Client: What chemical problem does this site pose for a binder?

Consultant: It combines acidic side chains, greasy leucines and exposed backbone, so a partner has to accommodate charge, nonpolar surface and hydrogen bonding close together. The target is a carrier domain-containing protein from the Microgenomates group. All structures and binding effects here are computed, and none is measured.

Client: The target sequence is: MSKFENINKLLLFKQTLAEFLGLDVEDIGNDDGLYEELHMQPSDLSDFLHKLGELGFDTTKTDLTKVESVDDLIETLEIEENE

The starting minibinder, 94 residues long, is: SISVEEAKRILERVKEAVIRENPDSRRIVERLADILEEAIERYEGIDPEEIRRLREYLNAEFRRRFPEEDEEAKSIFRRLKVDFYRALRRALNQ

Computed backbone of the complex, before any changes:
């Protein structure tokens, strides 16, 4: 993954999640619970991860039983947080 | 795309489920669902290629009708949008 692609990867993640949920990026906080605040069902999370894999994210290390928030997912996907 | 009639049936099902889980909030759920219904009519159904335009319309109408401080309305509207889009995605996968 190139250094320039890292800058866009977090934005791509957030835009993809917002589009998947039918929300705008501004409606999603990094500390929002995927189930509690964003109202995802377990099958939604699985479907979302599948979509991310098709976009080039490495989803093989994601343990769905251990992710609860948007930040948890960002960390397990190893997305570098550049400003 | 999803026809007006099908989109309205989906919205009605989503609305009633949210009301069932939040019976004290029936009136505000109905007001928020009206925004979605009006959008379905305005755009003559749901076209997956126009979802961004639909979201922009929904958010503009919400801001026009509800104060920014109304956290209950914001939370319920987010729930309605998420549940509605989930049902739309499932209908389009038929």
């Amino acid at each position: 993954m190139s250094k320039f692609e890292n800058i866009n990867k977090l934005l791509l993640f957030k835009q993809t999640l917002a589009e998947f949920l039918g929300l705008d990026v501004e409606d999603i906080g990094n500390d929002d619970g995927l189930y509690e605040e964003l109202h995802m069902q377990p099958s939604d999370l699985s479907d979302f991860l599948h979509k991310l894999g098709e976009l080039g994210f490495d989803t093989t290390k994601t343990d769905l039983t251990k992710v609860e928030s948007v930040d948890d997912l960002i960390e397990t996907l190893e997305i570098e947080e550049n400003e | 795309s999803i026809s007006v009639e099908e989109a309205k049936r989906i919205l009605e099902r989503v609305k009633e489920a949210v009301i069932r889980e939040n019976p004290d909030s029936r009136r505000i759920v109905e007001r928020l669902a009206d925004i979605l219904e009006e959008a379905i009519e305005r755009y003559e159904g749901i076209d997956p290629e126009e979802i961004r335009r639909l979201r922009e319309y929904l958010n503009a109408e919400f801001r026009r009708r509800f104060p920014e401080e109304d956290e209950e309305a914001k939370s319920i509207f987010r729930r309605l949008k998420v549940d509605f889009y989930r049902a739309l995605r499932r209908a389009l996968n038929q």

How do they meet?

Consultant: The binder's helix 3 lies against target G22, L23 and D24. Its helix 4 covers target L21, L23 and H39, and reaches D27, D32 and D44 with basic side chains. Each mutant is built on the running best and compared with it. Edits always name binder residues.

Client: What does R55V do?

Consultant: It gives a better predicted binder and becomes the running best. In helix 3, R55 packs against target G22 and L23, hydrogen-bonds to the L23 backbone and forms a salt bridge with D24. Valine gives up both polar links but rests against all three residues. A compact side chain may simply fit this loop better.

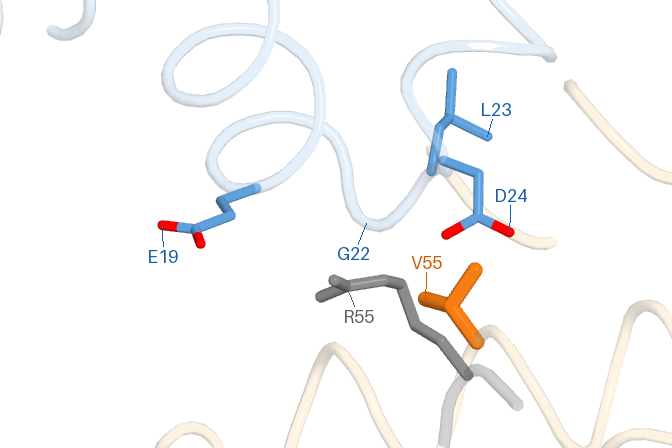
R55V beside target E19, G22, L23 and D24, with the old side chain gray, the new one orange and target residues blue. The close-ups each come from a single predicted structure, whose polar contacts are dashed; a bond that most other predictions lack is treated as absent in the text.

Client: And R52M with R79F?

Consultant: The pair is a large predicted loss. R52 in helix 3 pairs with target E19, while R79 in helix 4 leans on target H39. The mutant has no reliable modelled pose. Removing two positive charges near an acidic surface could be responsible, but their effects cannot be separated.

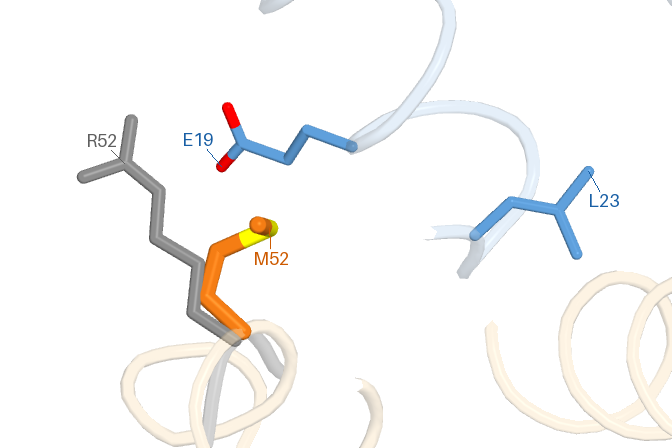
R52M with target E19 and L23.

Client: How about K81L with R89Q?

Consultant: The calculation strongly disfavors them. In helix 4, K81 lies on target L23 and pairs with D27, while R89 contacts F20, including its backbone, and pairs with D44. Neither replacement can form a salt bridge, which may explain why the placement becomes uncertain.

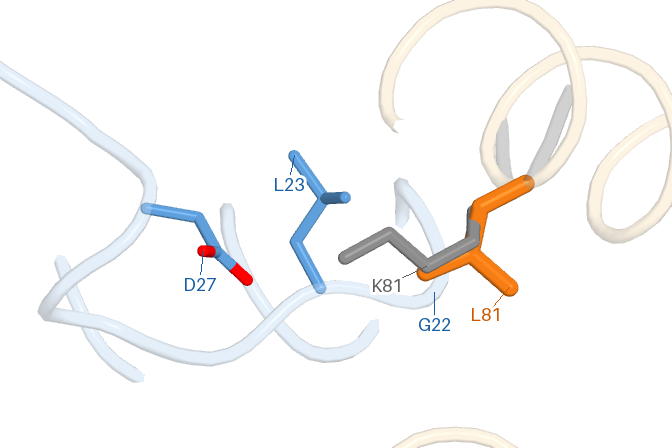
K81L overlaid on the earlier design's pose, near target G22, L23 and D27.

Client: What happens with N59R?

Consultant: It is a much poorer predicted binder. In the running best, N59 of helix 3 only grazes target D24, E26 and D27. Arginine looks like a natural partner for these acids, yet no dependable pose emerges, and the contacts do not say why.

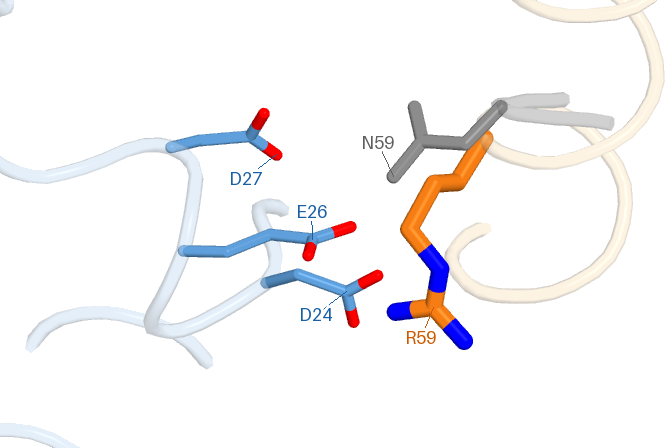
N59R overlaid on the earlier design's pose, near target D24, E26 and D27.

Client: What about Y85H with R86Y?

Consultant: Together they bring a large predicted loss, with no clear placement. In helix 4, Y85 covers target F20, L21 and G22. R86 hydrogen-bonds to the target H39 backbone, lies against Q41 and pairs with D44. One edit shrinks a ring and the other removes a charge, so either could matter.

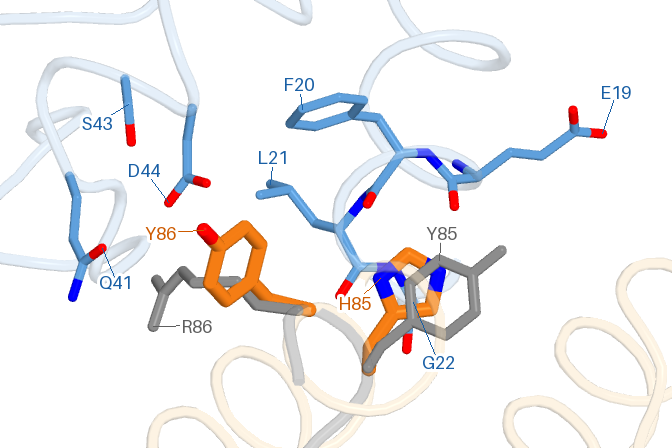
Y85H and R86Y overlaid on the earlier design's pose, with target E19 through G22, Q41, S43 and D44.

Client: How does I51A fare?

Consultant: It is heavily disfavored by the calculation, and its pose is unresolved. I51 in helix 3 rests on target G22. Glycine has no side chain, so the binder must supply the bulk for close contact, and alanine is probably too short.

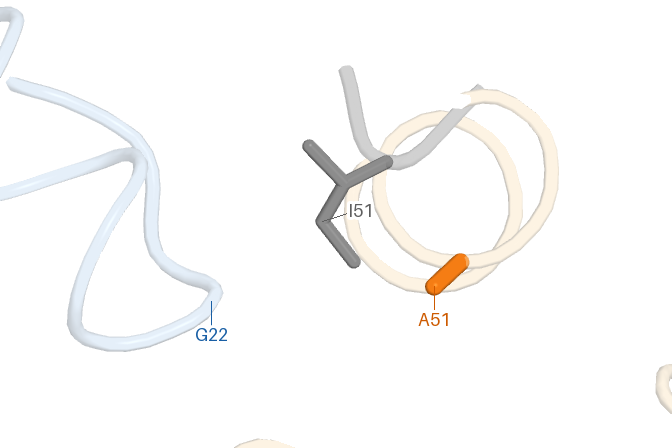
I51A overlaid on the earlier design's pose, beside target G22.

Client: And V55N with N59K?

Consultant: That mutant is a poorer predicted binder. N55 hydrogen-bonds to the target G22 backbone and still touches D24, but loses valine's packing on L23. K59 turns glancing contacts into salt bridges with target D24 and E26. The new polar links may not repay the cost of shedding water and losing nonpolar contact.

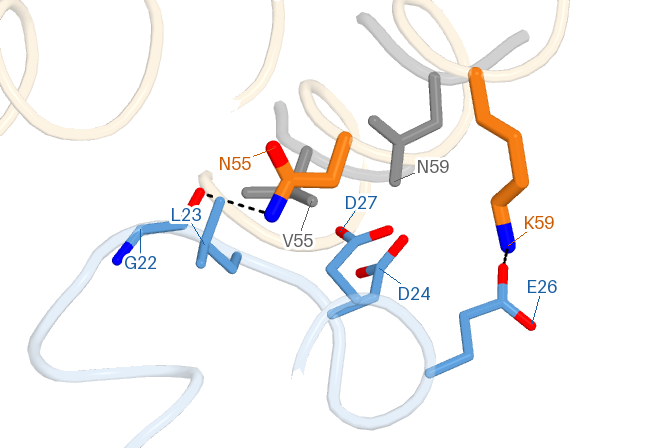
V55N and N59K with target G22, L23, D24, E26 and D27.

Client: What does S75N change?

Consultant: The predicted outcome is about the same, so the running best stays. S75 in helix 4 just brushes target H39, and asparagine makes no consistent target contact. Both are small and polar, and the position seems peripheral.

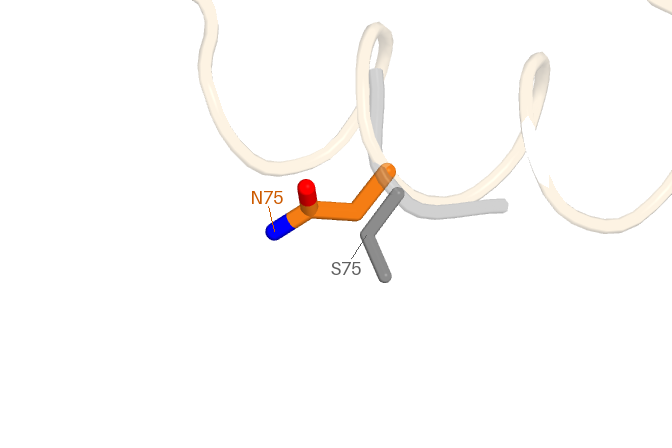
S75N, with no target residue close enough to be drawn.

Client: How about K81Q?

Consultant: The predicted loss is large, with no trustworthy pose. Glutamine keeps some of the length that lysine lays against target L23, but lacks the charge that pairs with D27. Together with the K81L mutant, this suggests the charge matters.

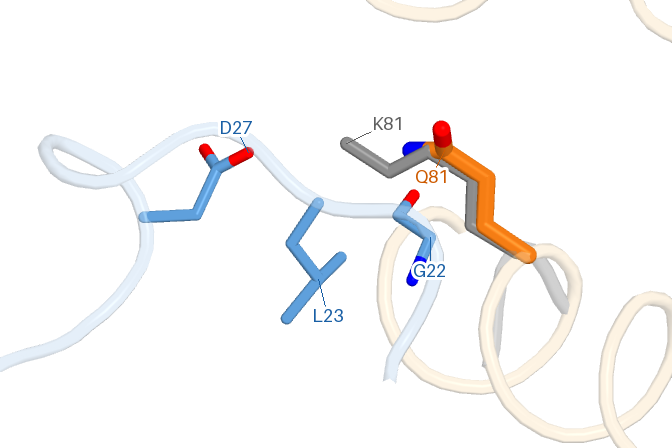
K81Q overlaid on the earlier design's pose, near target G22, L23 and D27.

Client: And R78H?

Consultant: It makes a far poorer predicted binder. R78 in helix 4 lies across target L23, E37 and L38, hydrogen-bonds to the backbones of D27 and E37, and pairs with D32. Histidine is shorter and usually neutral, so it probably cannot span these groups. Its placement is unclear.

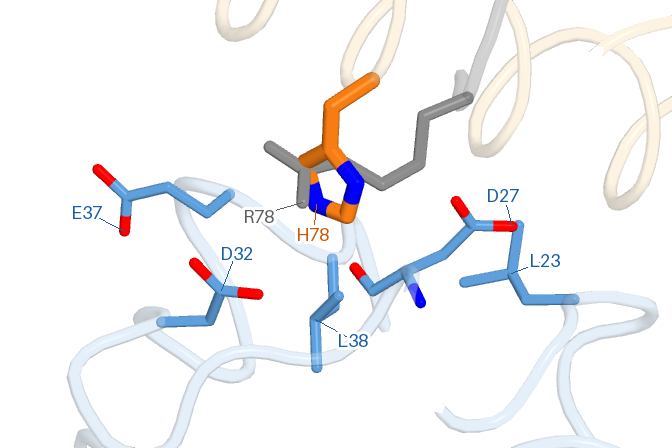
R78H with target L23, D27, D32, E37 and L38.

Client: What comes of Y85L with R89W?

Consultant: The calculation disfavors them sharply and settles on no pose. Leucine removes the ring over target F20, L21 and G22. Tryptophan could cover F20 but cannot replace the salt bridge from R89 to target D44. Nonpolar surface seems an inadequate substitute, though neither edit is isolated.

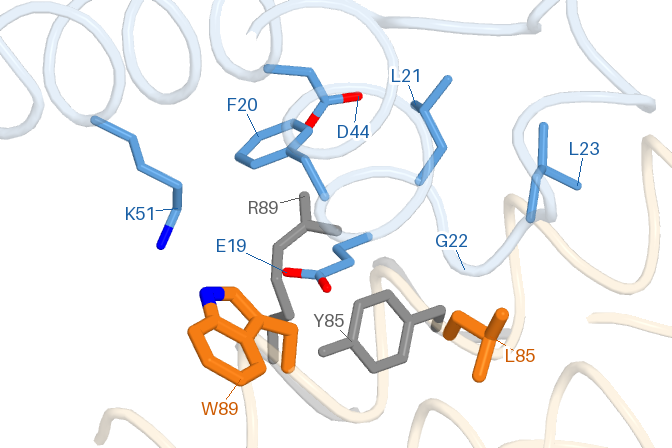
Y85L and R89W overlaid on the earlier design's pose, with target E19 through L23, D44 and K51.

Client: What about V82L with R86I?

Consultant: They amount to a large predicted loss, without a credible pose. V82 in helix 4 nestles among target L21, L23 and H39, where leucine might be crowded. Isoleucine at 86 can make neither the side-chain hydrogen bond to the target H39 backbone nor the salt bridge to D44. Either could account for it.

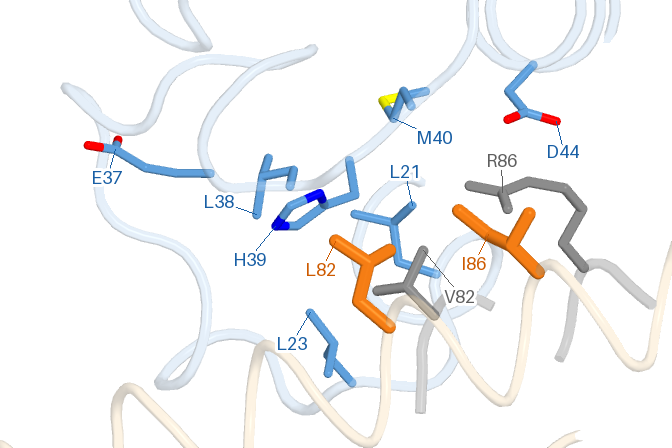
V82L and R86I with target L21, L23, E37 through M40, and D44.

Client: How does R78F do?

Consultant: It is strongly disfavored by the calculation, with its position on the target uncertain. Phenylalanine could suit target L23 and L38, but offers nothing to D32 or the backbone oxygens. As with histidine, a ring seems unable to replace a flexible, charged chain.

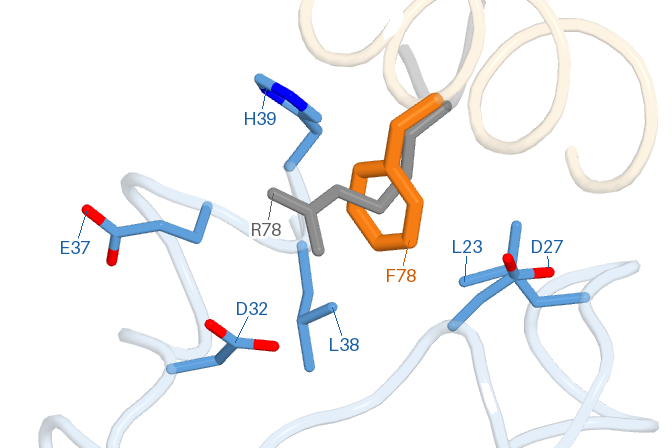
R78F overlaid on the earlier design's pose, with target L23, D27, D32 and E37 through H39.

Client: And V55L?

Consultant: The mutant is a much poorer predicted binder, with no firm pose. Leucine is nonpolar like valine, but branches farther from the backbone and may sit badly against target G22, L23 and D24. Size alone is an unlikely explanation, since the larger, flexible arginine is accommodated in the starting design.

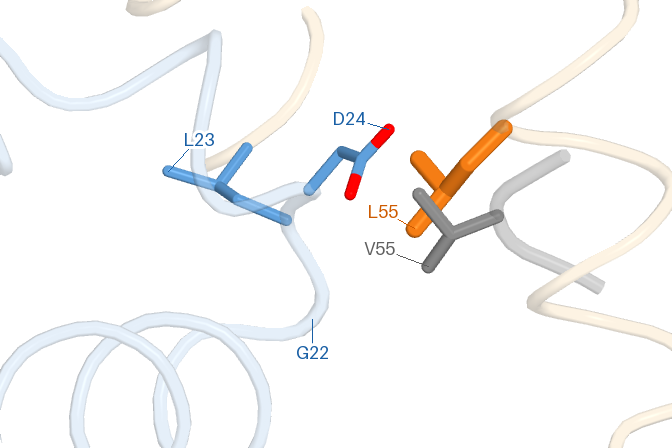
V55L with target G22, L23 and D24.

Client: What does R86Y do alone?

Consultant: It causes a large predicted loss and leaves the pose undetermined. Tyrosine cannot reproduce arginine's combination of a salt bridge to target D44 and a hydrogen bond to the H39 backbone. This edit could suffice to explain the result for Y85H with R86Y, which therefore says little about histidine.

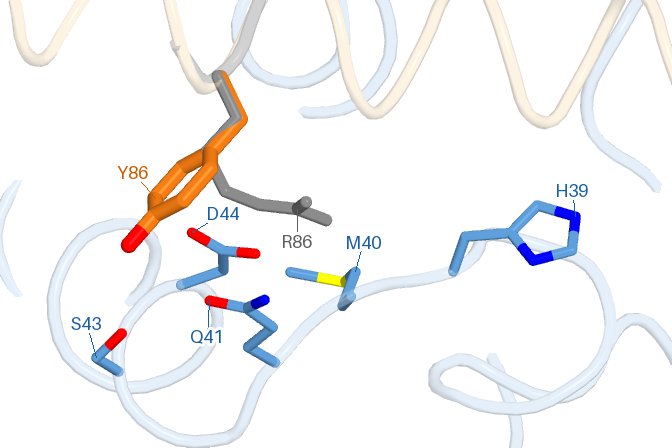
R86Y overlaid on the earlier design's pose, with target H39, M40, Q41, S43 and D44.

Client: How about I51M with R78H?

Consultant: The calculation disfavors that pair heavily and cannot place it reliably. Methionine changes the shape resting on target G22, while histidine again removes the long cation reaching D32. R78H already carries a large predicted loss, so methionine's effect remains unknown.

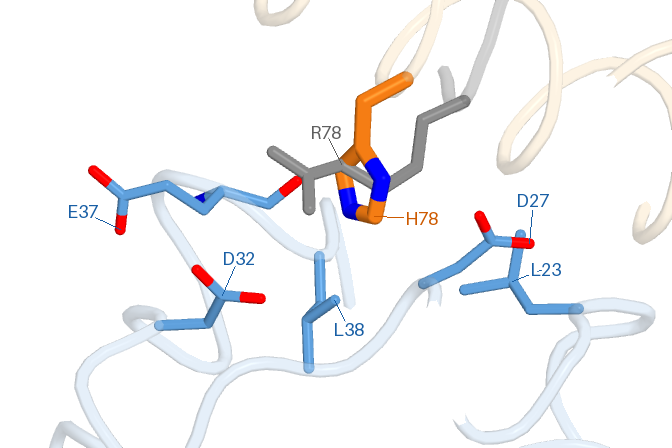
R78H from this pair, with target L23, D27, D32, E37 and L38.

Client: And S75N with Y85H?

Consultant: The calculation favors this mutant, and both edits enter the running best. N75, like serine, only skims target H39. H85 keeps tyrosine's packing on target L21 and G22, loses it on F20, and adds a hydrogen bond to the E19 backbone. Meanwhile, binder R52 loses its salt bridge to E19. Since S75N alone changes little, histidine is the likelier contributor, though the two may cooperate.

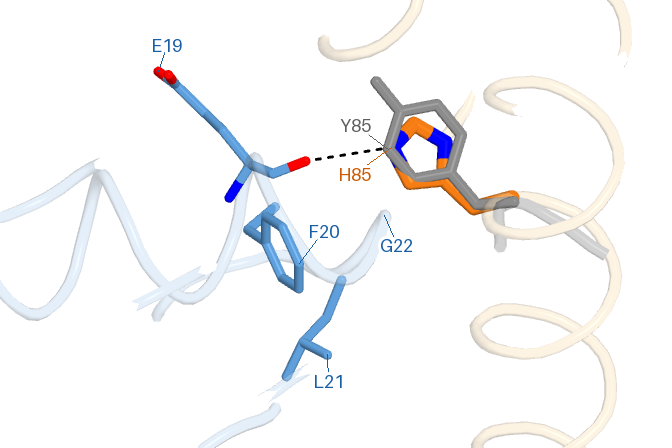
Y85H with target E19, F20, L21 and G22.

Client: What happens with D83Q and R86K?

Consultant: They bring a large predicted loss and no convincing pose. D83 in helix 4 has only a marginal contact with target H39. Lysine at 86 keeps the charge for target D44, but lacks arginine's broad hydrogen-bonding tip, which may be needed to reach the H39 backbone too. D83Q could also contribute.

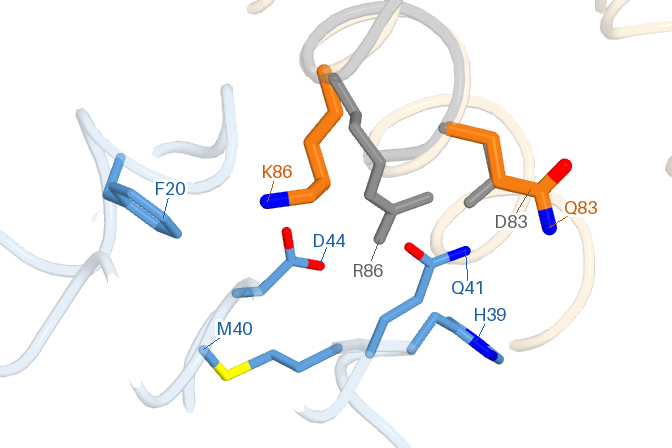
R86K and D83Q overlaid on the earlier design's pose, with target F20, H39, M40, Q41 and D44.

Client: What about E56Q with R78K?

Consultant: The result is a better predicted binder, and both edits are carried forward. Position 56 in helix 3 grazes target D24 before and after, but glutamine removes a negative charge near that acid. K78 keeps the packing on target L23 and the salt bridge to D32, while its backbone hydrogen bond is to D27 instead of E37. Reduced repulsion or a better fit could each explain the gain.

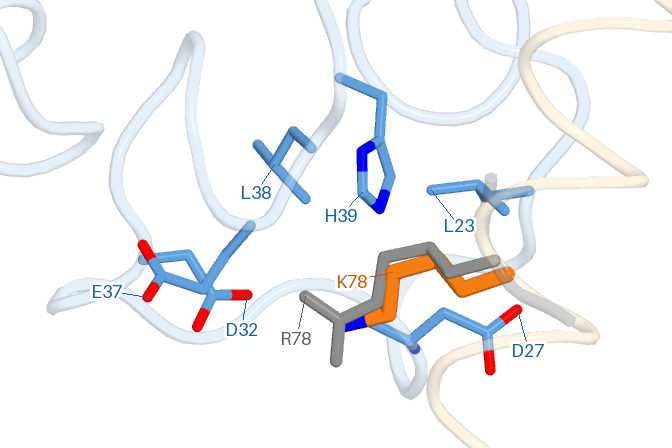
R78K with target L23, D27, D32, E37, L38 and H39.

Client: Which design comes out best overall?

Consultant: The one carrying R55V, E56Q, S75N, R78K and Y85H. It is a far better predicted binder than the start, with a confidently modelled interface. Its sequence is: SISVEEAKRILERVKEAVIRENPDSRRIVERLADILEEAIERYEGIDPEEIRRLVQYLNAEFRRRFPEEDEEAKNIFKRLKVDFHRALRRALNQ

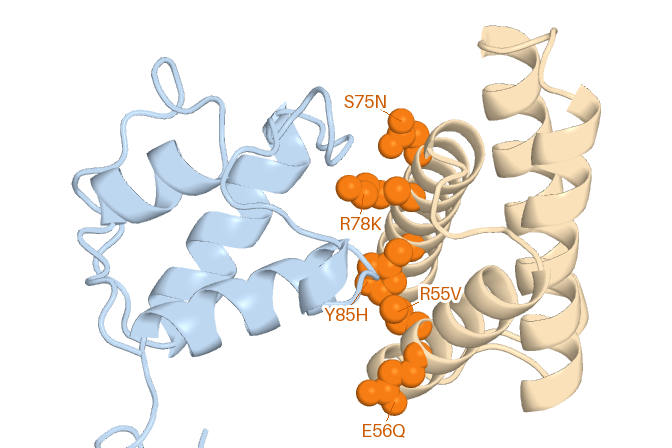
The final complex, with the target pale blue, the binder pale orange and side chains that differ from the start as orange spheres.

Client: So what does this target want from a binder?

Consultant: The predictions favor close nonpolar packing over target L21, G22 and L23, surrounded by flexible positive side chains. The binder's I51, V55 and V82 supply the packing. At 85 they favor a ring, with histidine, alongside N75, also reaching the target backbone.

Helix 4 carries most of the interface. The favored arrangement has lysine or arginine at 78 for target D32, lysine at 81 for D27, and arginine at 86 for D44 and the H39 backbone. R89 also reaches D44, though it is only ever changed in pairs. R79 rests on target H39, and R90 hydrogen-bonds to Q41.

The predictions argue against rings at 78, tyrosine at 86, a neutral residue at 81, alanine at 51 and leucine at 55. Nor do they reward positive charge everywhere: both mutants that add it at 59 are disfavored. They favor cations that pack against the target while reaching an acid.